# Designing a nanobody against a Patescibacteria nucleotidyltransferase

The target is a nucleotidyltransferase from the Patescibacteria group, possibly a single domain of it.

Target sequence: MELREKVEKIRDSLFRAVNRLTDALKQEKSEFIRDSVVQRFEFSFELCWKLMKLVLAYLGSENCNSPRECITVSAGVGLIDNPEKWLDYLELRNLSVHMYSQKMAEDVYELASDFVEDVKKLEKVVEEKLGRVLYNLEYG

Starting nanobody (numbered sequentially, like the target): EVQLVESGGGLVQAGGSLGLSCSASGLKFRSYFFGWYRQAPGKQREFVARISLLGRTSYADTVKGRFTISRDNAKNTVYLQMNSLKPEDTAVYYCSSNKNSENHYWGQGTLVTVSS

Modelled complex:
Amino acid sequence: MELREKVEKIRDSLFRAVNRLTDALKQEKSEFIRDSVVQRFEFSFELCWKLMKLVLAYLGSENCNSPRECITVSAGVGLIDNPEKWLDYLELRNLSVHMYSQKMAEDVYELASDFVEDVKKLEKVVEEKLGRVLYNLEYG
Amino acid sequence: EVQLVESGGGLVQAGGSLGLSCSASGLKFRSYFFGWYRQAPGKQREFVARISLLGRTSYADTVKGRFTISRDNAKNTVYLQMNSLKPEDTAVYYCSSNKNSENHYWGQGTLVTVSS
């Protein structure tokens, strides 16, 4: 019950964060928009791996305690289908936290729409798996 | 229509070098991993090299230190530089690309023959 509430809270936060990232991507490219995209990507990525962690715990799967581990375990149970792409996103997040470069910012900007697409896939898979758990609790 | 077109294959002496290119069209190049695979006559296709969206590379043990994969996002082209070639490198080399489990594409291949 408490864990399920944490899952739903992060799902809601992630949905809003992805909408804000998508909104930034709709604007004309500029130095300011690019930097906003980087910030919104960083925040959304953090919510993604924390969502993976909570969902895996809620479903009784393996625990994970780092972004890399959570990506790996999530791929193994079918939450994501391209873990190498998520590991590239992890590298971009790591660079953005410790480095301020135009190359990193441009890489994030150019890959952000792919990231949004992959997050939406994750959101859909999580919704499906949570729906199965609710169905089983209610009718099983 | 997605197309991957390899070029640069040919006959080369052992110890020599050869550069392969793979021109990609009909896809958003930045969104795809790219790789090179090879198939010798009568053998299964085997992994050679792979490059991620950010340029991270990995190689089969048999080619490490001799082969280099790279990508040029501005030209929508992937390269395989092959140095210190051996007769056992003789194969048809295939360019591959993928975005996820459902977006997999292959080129037609280019023949590399390494003579002793």
């Amino acid at each position: 019950m408490e864990l399920r509430e944490k899952v739903e809270k992060i799902r809601d936060s992630l949905f809003r964060a992805v909408n804000r990232l998508t909104d930034a991507l709709k604007q004309e490219k500029s130095e300011f928009i690019r930097d906003s995209v980087v910030q919104r990507f960083e925040f959304s990525f953090e919510l993604c791996w924390k969502l993976m962690k909570l969902v895996l715990a809620y479903l009784g799967s393996e625990n994970c305690n780092s972004p890399r581990e959570c990506i790996t375990v999530s791929a193994g149970v079918g939450l994501i289908d391209n873990p190498e792409k998520w590991l590239d996103y992890l590298e971009l997040r790591n660079l953005s936290v410790h480095m301020y470069s135009q190359k990193m910012a441009e890489d994030v900007y150019e890959l952000a729409s792919d990231f949004v697409e992959d997050v939406k896939k994750l959101e859909k898979v999580v919704e499906e798996k949570l729906g199965r758990v609710l169905y089983n609790l209610e009718y099983g | 229509e997605v197309q991957l077109v390899e070029s640069g294959g040919g006959l080369v002496q052992a110890g020599g070098s050869l550069g392969l290119s793979c021109s990609a069209s009909g896809l958003k190049f930045r969104s795809y991993f790219f790789g090179w695979y090879r198939q010798a006559p009568g053998k299964q296709r085997e992994f050679v090299a792979r490059i991620s969206l950010l340029g991270r590379t990995s190689y089969a043990d048999t080619v490490k230190g001799r082969f280099t994969i790279s990508r040029d996002n501005a030209k929508n082209t992937v390269y395989l530089q092959m140095n210190s070639l051996k007769p056992e490198d003789t194969a048809v080399y295939y360019c591959s690309s993928n975005k996820n489990s459902e977006n997999h594409y292959w080129g037609q291949g280019t023949l590399v023959t390494v003579s002793s």

All structures and binding effects here come from computation, not experiment.

## Around the CDR1 loop

The binder's Ser31 hydrogen-bonds to target Asp114, while its Arg50 only grazes target Glu84. Are Ser31Ala and Arg50His likely to strengthen binding?

Result: No, they are probably neutral, and the starting design remains the current lead. Ala31 gives up its hydrogen bond, His50 makes one to Glu84, and binder Arg30 settles against target Leu111. The loss and gains may cancel.

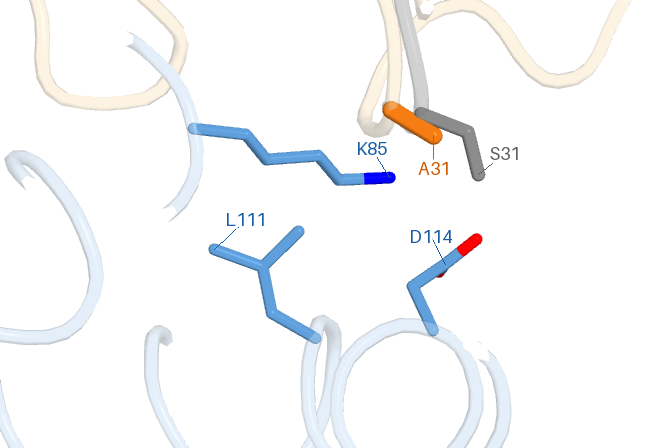
Ser31Ala is shown near target Lys85, Leu111 and Asp114, with the old side chain gray, the new one orange and target residues blue. The close-ups each come from a single predicted structure, whose polar contacts are dashed; some don't hold up in repeat predictions, and the text doesn't count them.

Binder Lys28 hydrogen-bonds to target Ser113 and forms a salt bridge with Asp114, while binder Arg30 bridges to target Asp107 and Glu110. How does predicted affinity change with Lys28Gly and Arg30Lys?

Result: It falls sharply, and the candidate cannot be placed reliably on the target. Glycine removes a positive charge facing an acidic surface, and lysine offers fewer hydrogen bonds than arginine. Either could be responsible.

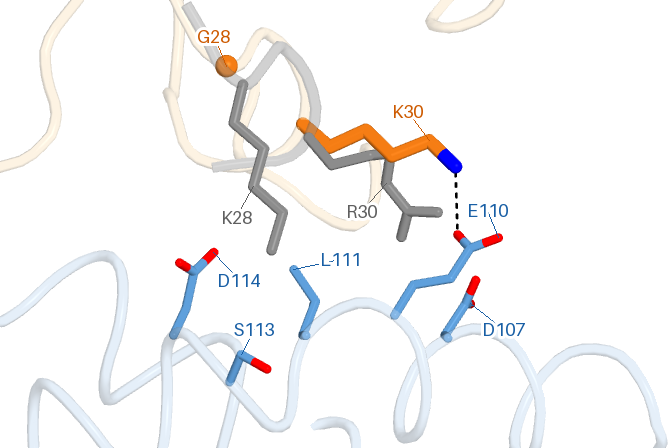
Lys28Gly and Arg30Lys are shown with target Asp107, Glu110, Ser113 and Asp114.

Binder Phe33 rests against target Glu84 and Lys85, and binder Ser101 in CDR3 hydrogen-bonds to target Asp81. Would Phe33Ile and Ser101Ala disrupt binding?

Result: No, they are predicted to enhance it, and this candidate becomes the current lead. Ile33 keeps both neighbours, while Ala101 nestles against Asp81 and hydrogen-bonds to it through the backbone. Smaller nonpolar side chains may fit more snugly, though neither swap is tested alone.

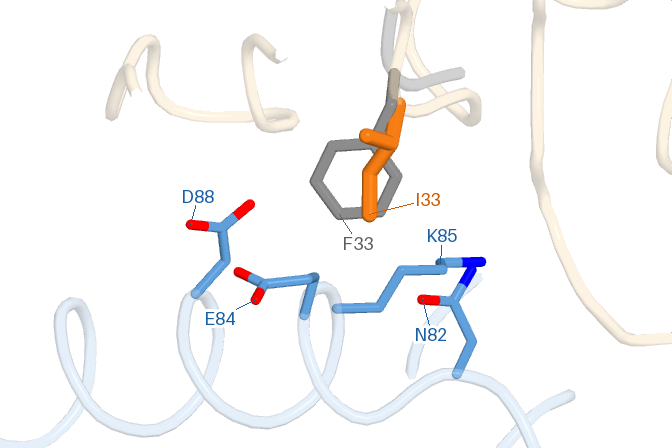
Phe33Ile is shown beside target Glu84 and Lys85.

In the current lead, Arg30 lies against target Glu110 and Leu111, with a salt bridge to the glutamate. Binder Asn98 just brushes target Asn82. Are Arg30Leu and Asn98Thr likely to strengthen binding?

Result: No, they probably weaken it. Leu30 still touches Glu110 but cannot pair with its charge, and Thr98 makes no lasting contact. Binder Leu54 also parts from target Asp107. New hydrogen bonds from binder Lys28 and Ser31 apparently do not compensate.

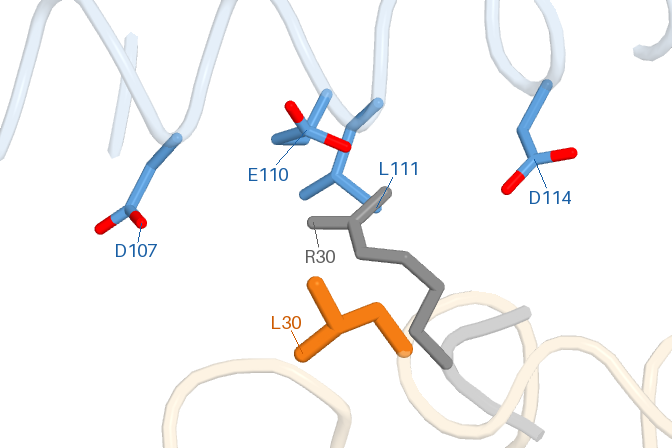
Arg30Leu is shown with target Asp107, Glu110 and Leu111.

## The helical face under the binding loops

Binder Leu54 in CDR2 sits among target Asp88, Glu91, Leu92 and Asp107, with a backbone hydrogen bond to Asp88. Arg30 still pairs with target Glu110. What happens to predicted affinity with Arg30Trp and Leu54Asn?

Result: It drops steeply, and no dependable binding arrangement emerges. Tryptophan trades charge for bulk, while asparagine puts a polar group where leucine covered Leu92 and the carbon stems of acidic side chains. Both changes are plausibly costly.

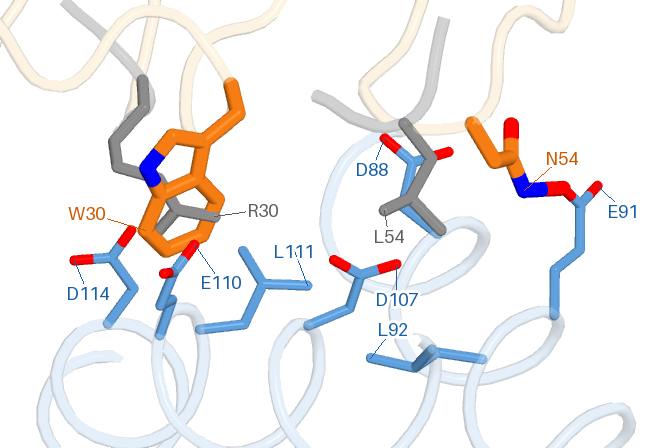
Arg30Trp and Leu54Asn are shown with target Asp88, Glu91, Leu92, Asp107 and Glu110.

Binder Ile33 leans on target Glu84 and Lys85. Binder Lys99 has a salt bridge to target Glu117 and a backbone hydrogen bond to Asn82. Would Ile33Tyr and Lys99His disrupt binding?

Result: Yes, the predicted binding is weaker. Tyr33 keeps the same neighbours, but His99 exchanges both of lysine's links for a hydrogen bond to Lys85. Losing the reach to Glu117 may matter, as may the return of a ring at position 33.

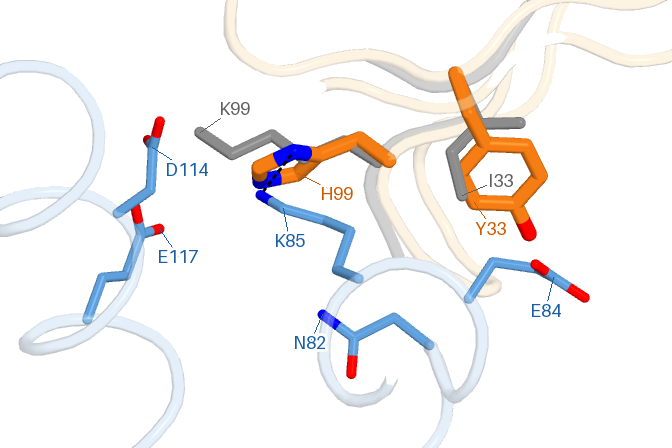
Ile33Tyr and Lys99His are shown with target Asn82, Glu84, Lys85 and Glu117.

Binder Arg30 contacts target Glu110 and Leu111, and Leu54 occupies the patch around target Leu92. Are Arg30Asn and Leu54Ala likely to strengthen binding?

Result: No, they probably weaken it greatly, and the modelled placement is uncertain. Asparagine cannot form a salt bridge, and alanine would leave much of leucine's space empty.

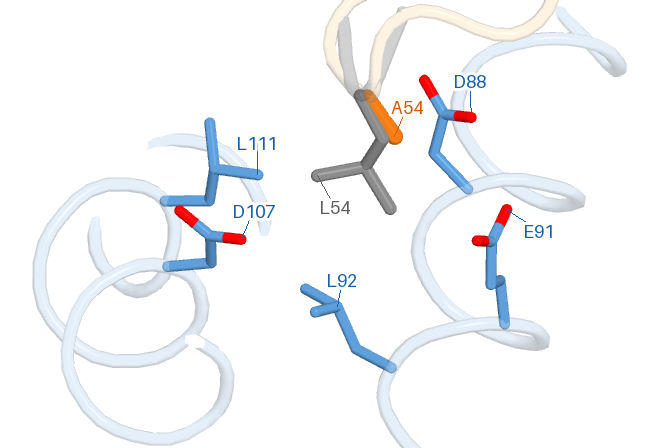
Leu54Ala, laid onto the earlier design's pose, is shown near target Asp88, Glu91, Leu92 and Asp107.

Binder Ile33 covers target Glu84 and Lys85, while Leu54 touches target Asp88, Glu91, Leu92 and Asp107. How does predicted affinity respond to Ile33Asn and Leu54Glu?

Result: It falls a long way, with no trustworthy complex to inspect. Both swaps remove nonpolar surface, and Glu54 would bring a negative charge among acidic residues, probably causing repulsion.

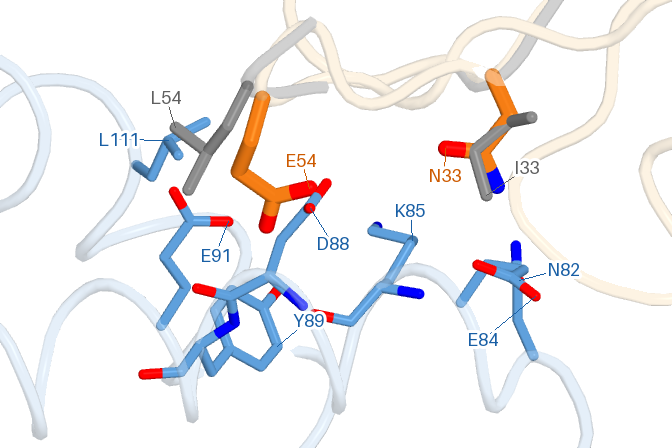
Ile33Asn and Leu54Glu, laid onto the earlier design's pose, are shown with target Glu84, Lys85, Asp88 and Glu91.

Binder Lys28 pairs with target Asp114, and binder Ser52 hydrogen-bonds to target Asp88. Would Lys28His and Ser52Glu disrupt binding?

Result: Yes, severely, according to the prediction. His28 loses hold of the target, and Glu52 presses against target Glu84 with its charge close to Asp88. Binder Leu54 loses its hydrogen bond to Asp88, and binder Arg56 its links to Glu84, which suggests that repulsion unsettles CDR2.

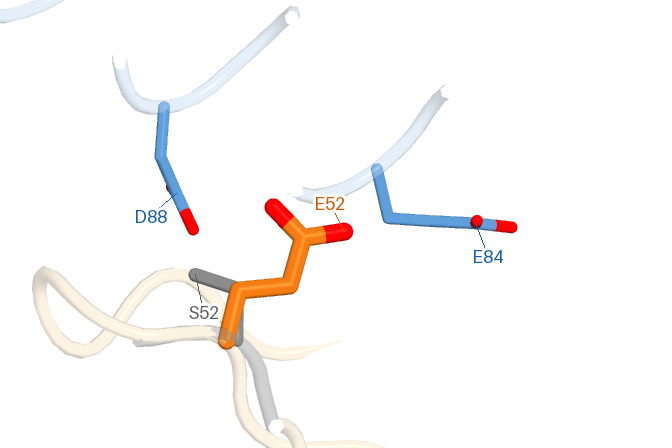
Ser52Glu is shown beside target Glu84 and Asp88.

With binder Lys28 bridging to target Asp114 and Ile33 lying against target Glu84 and Lys85, are Lys28Glu and Ile33Met likely to strengthen binding?

Result: No, they probably make it much weaker. Glu28 forms no stable contact, and Met33 keeps only Glu84, although binder Leu54 now reaches target Leu111. Reversing a charge near Asp114 is a likely penalty, but methionine may contribute too.

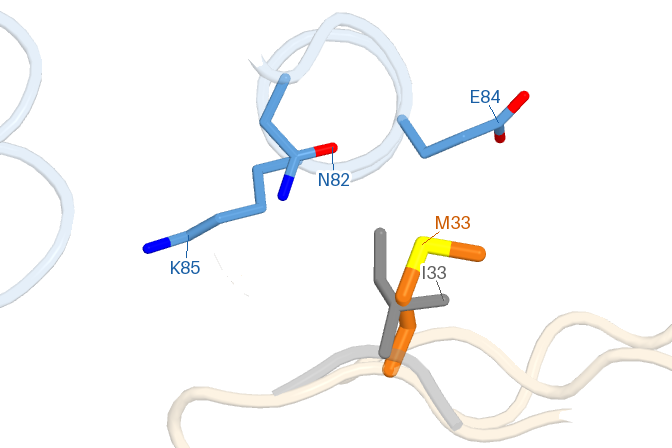
Ile33Met is shown with target Asn82, Glu84 and Lys85.

## CDR3 and the neighbouring loops

Binder Asn98 only skims target Asn82, while Lys99 links to target Asn82 and Glu117. What do Asn98Tyr and Lys99Tyr do to predicted affinity?

Result: It rises, and both tyrosines join the current lead. Tyr98 lies across target Asp81 and Asn82 and hydrogen-bonds to the Asp81 backbone. Tyr99 keeps the backbone link to Asn82, rests on target Asp114, and hydrogen-bonds to both Asp114 and Glu117. Elsewhere, binder Lys28 gains a hydrogen bond to the backbone of target Glu110, while Leu54 leaves target Asp107. A broad ring tipped with a hydroxyl seems to suit this polar surface well enough to offset the lost salt bridge.

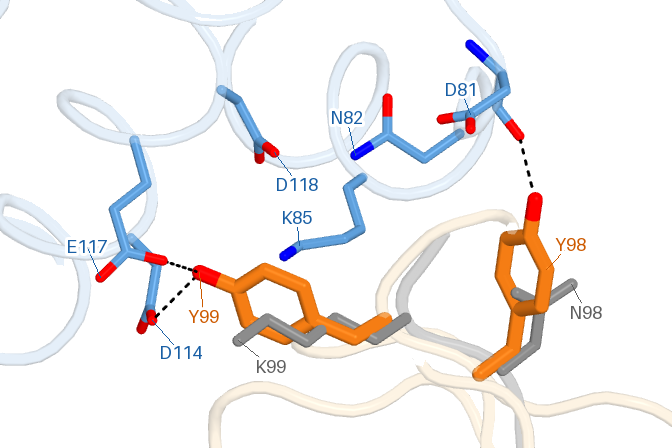
Asn98Tyr and Lys99Tyr are shown with target Asp81, Asn82, Asp114 and Glu117.

Binder Leu54 contacts target Asp88, Glu91 and Leu92. Binder Arg56 forms salt bridges with target Glu84 and Asp88, hydrogen-bonds to the Glu84 backbone and touches Leu87. Would Leu54Tyr and Arg56Tyr disrupt binding?

Result: Yes, a large loss is predicted, and the candidate finds no convincing position. Tyr56 cannot reproduce the charge pairing, and Tyr54 may be too large for its site.

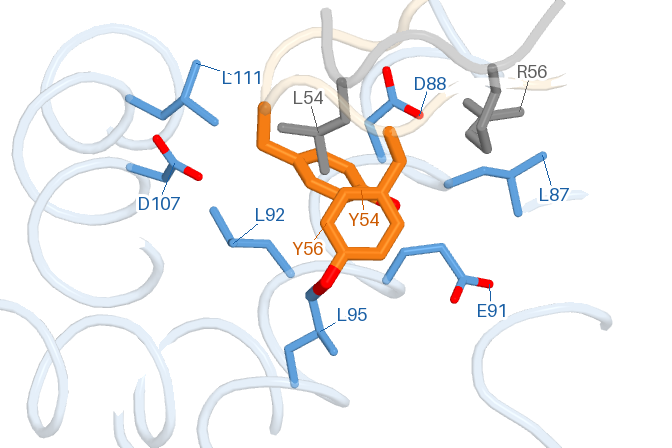
Leu54Tyr and Arg56Tyr are shown with target Leu87, Asp88, Glu91 and Leu92.

Binder Arg30 now bridges to target Asp107 and Glu110, and Tyr98 covers target Asp81 and Asn82. Are Arg30His and Tyr98His likely to strengthen binding?

Result: No, they probably weaken it markedly. His30 touches Glu110 without any salt bridge, His98 scarcely reaches Asp81, and binder Tyr99 loses its backbone link to Asn82. Histidine, shorter and mostly uncharged, appears a poor stand-in for either residue.

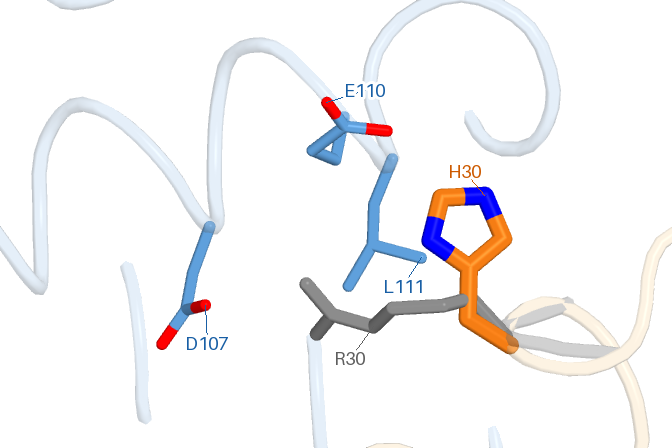
Arg30His is shown with target Asp107, Glu110 and Leu111.

Binder Glu102 and His104 in CDR3 make no persistent contact with the target. How does predicted affinity change with Glu102Asp and His104Gln?

Result: It rises, and this candidate takes over as the current lead. Asp102 forms a salt bridge with target Lys121, so the shorter acid may hold its charge in a better place. Gln104 stays clear of the target, and the contacts cannot show whether it helps.

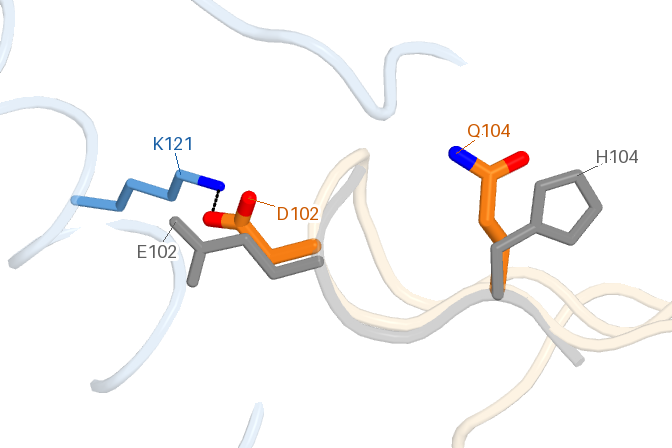
Glu102Asp and His104Gln are shown with target Lys121.

## The sites around target Asp81 and Asp88

Binder Ser52 hydrogen-bonds to target Asp88, and binder Asn100 lightly touches target Asp81, Asn82 and Lys121. Would Ser52Asn and Asn100Arg disrupt binding?

Result: Yes, binding is predicted to suffer badly. Asn52 keeps the hydrogen bond and presses against Asp88, but binder Leu54 loses its contacts with that residue. Arg100 gains salt bridges to target Asp81 and Asp118 while approaching the like-charged Lys121, and binder Lys28 lets go of the target's Glu110 backbone. Crowding and repulsion may outweigh the new pairings.

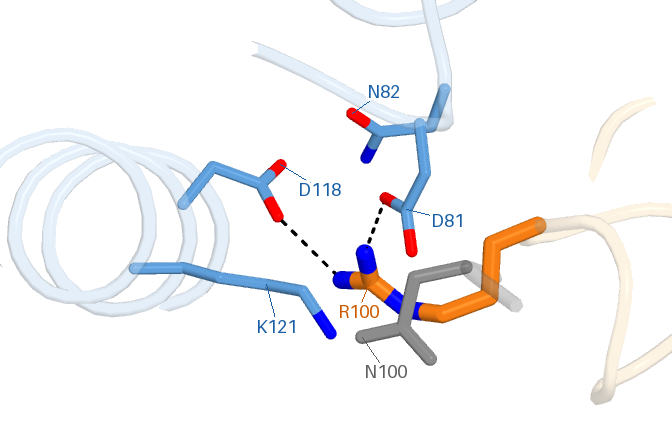
Asn100Arg is shown among target Asp81, Asn82, Asp118 and Lys121.

Binder Leu54 fills the patch formed by target Asp88, Glu91, Leu92 and Asp107, while Tyr98 lies over target Asp81 and Asn82. Are Leu54Gly and Tyr98Arg likely to strengthen binding?

Result: No, they probably weaken it drastically, leaving the binding position unresolved. Glycine would vacate the patch and loosen the loop, and arginine may not reproduce the fit of tyrosine's ring.

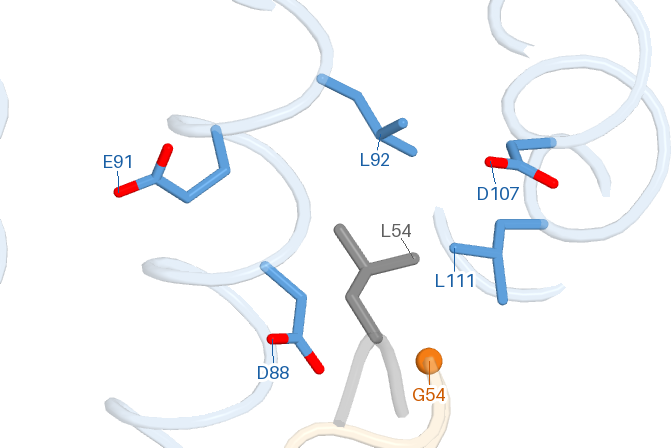
Leu54Gly is shown with target Asp88, Glu91, Leu92 and Asp107.

Binder Tyr98 hydrogen-bonds to the backbone of target Asp81, and Asn100 grazes target Asp81, Asn82 and Lys121. Where does predicted affinity go with Tyr98Trp and Asn100Phe?

Result: It falls heavily, and no reliable complex is modelled. Two enlarged side chains may overcrowd this polar target loop, though without a firm structure that remains a guess.

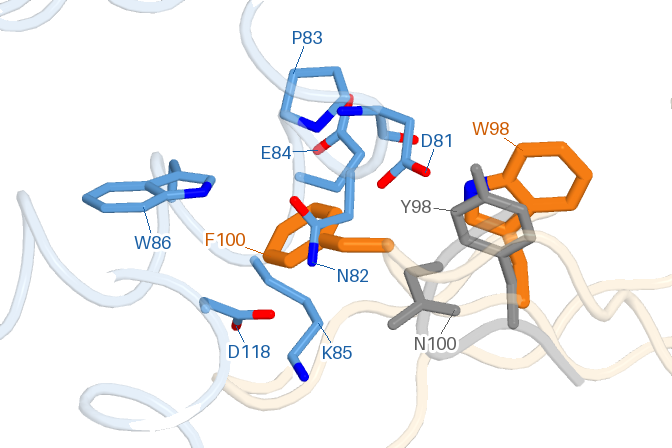
Tyr98Trp and Asn100Phe, laid onto the earlier design's pose, are shown with target Asp81, Asn82 and Asp118.

Binder Tyr98 engages target Asp81 and Asn82, while Tyr99 hydrogen-bonds to target Asn82, Asp114 and Glu117. Would Tyr98Glu and Tyr99Lys disrupt binding?

Result: Yes, weaker binding is expected. Glu98 hardly meets the similarly charged Asp81, and Lys99 restores the salt bridge to Glu117 but loses Asn82 and Asp114. That salt bridge seems a poor exchange for the coverage of both rings.

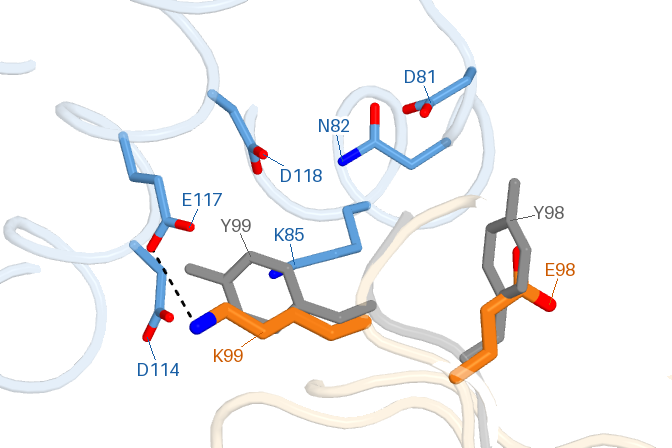
Tyr98Glu and Tyr99Lys are shown with target Asp81, Asn82, Asp114 and Glu117.

## The whole interface

The best design carries Phe33Ile, Asn98Tyr, Lys99Tyr, Ser101Ala, Glu102Asp and His104Gln. It is predicted to bind far better than the starting nanobody, with a confidently modelled interface.

Its sequence is: EVQLVESGGGLVQAGGSLGLSCSASGLKFRSYIFGWYRQAPGKQREFVARISLLGRTSYADTVKGRFTISRDNAKNTVYLQMNSLKPEDTAVYYCSSYYNADNQYWGQGTLVTVSS

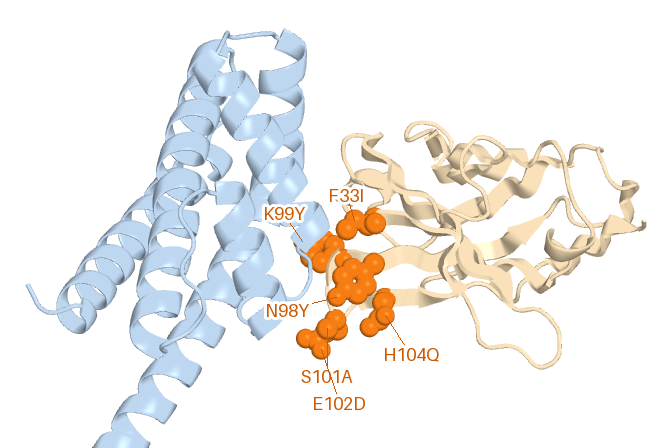
The final complex is shown with the target pale blue, the binder pale orange and the side chains that differ from the start as orange spheres.

Because the swaps come in pairs, each position's preference is an inference. On this largely acidic helical face, the predictions favor positive binder residues with long reach: Lys28 for target Asp114, Arg30 for Asp107 and Glu110, and Arg56 for Glu84 and Asp88. They favor a small hydrogen-bonding serine at binder position 52, and aliphatic side chains in Ile33, Leu53 and Leu54 to cover the target around Lys85, Leu111 and Leu92. Every candidate that replaces Leu54 is predicted to bind far worse.

In CDR3, the predictions favor Tyr98 and a small Ala101 at the target's Asp81 loop, Tyr99 toward target Asp114 and Glu117, and Asp102 opposite target Lys121. They disfavor acids at binder positions 28, 52, 54 and 98, replacing the basic anchors, and added bulk at 52 or 100. A new salt bridge appears worthwhile only when the neighbouring contacts survive it.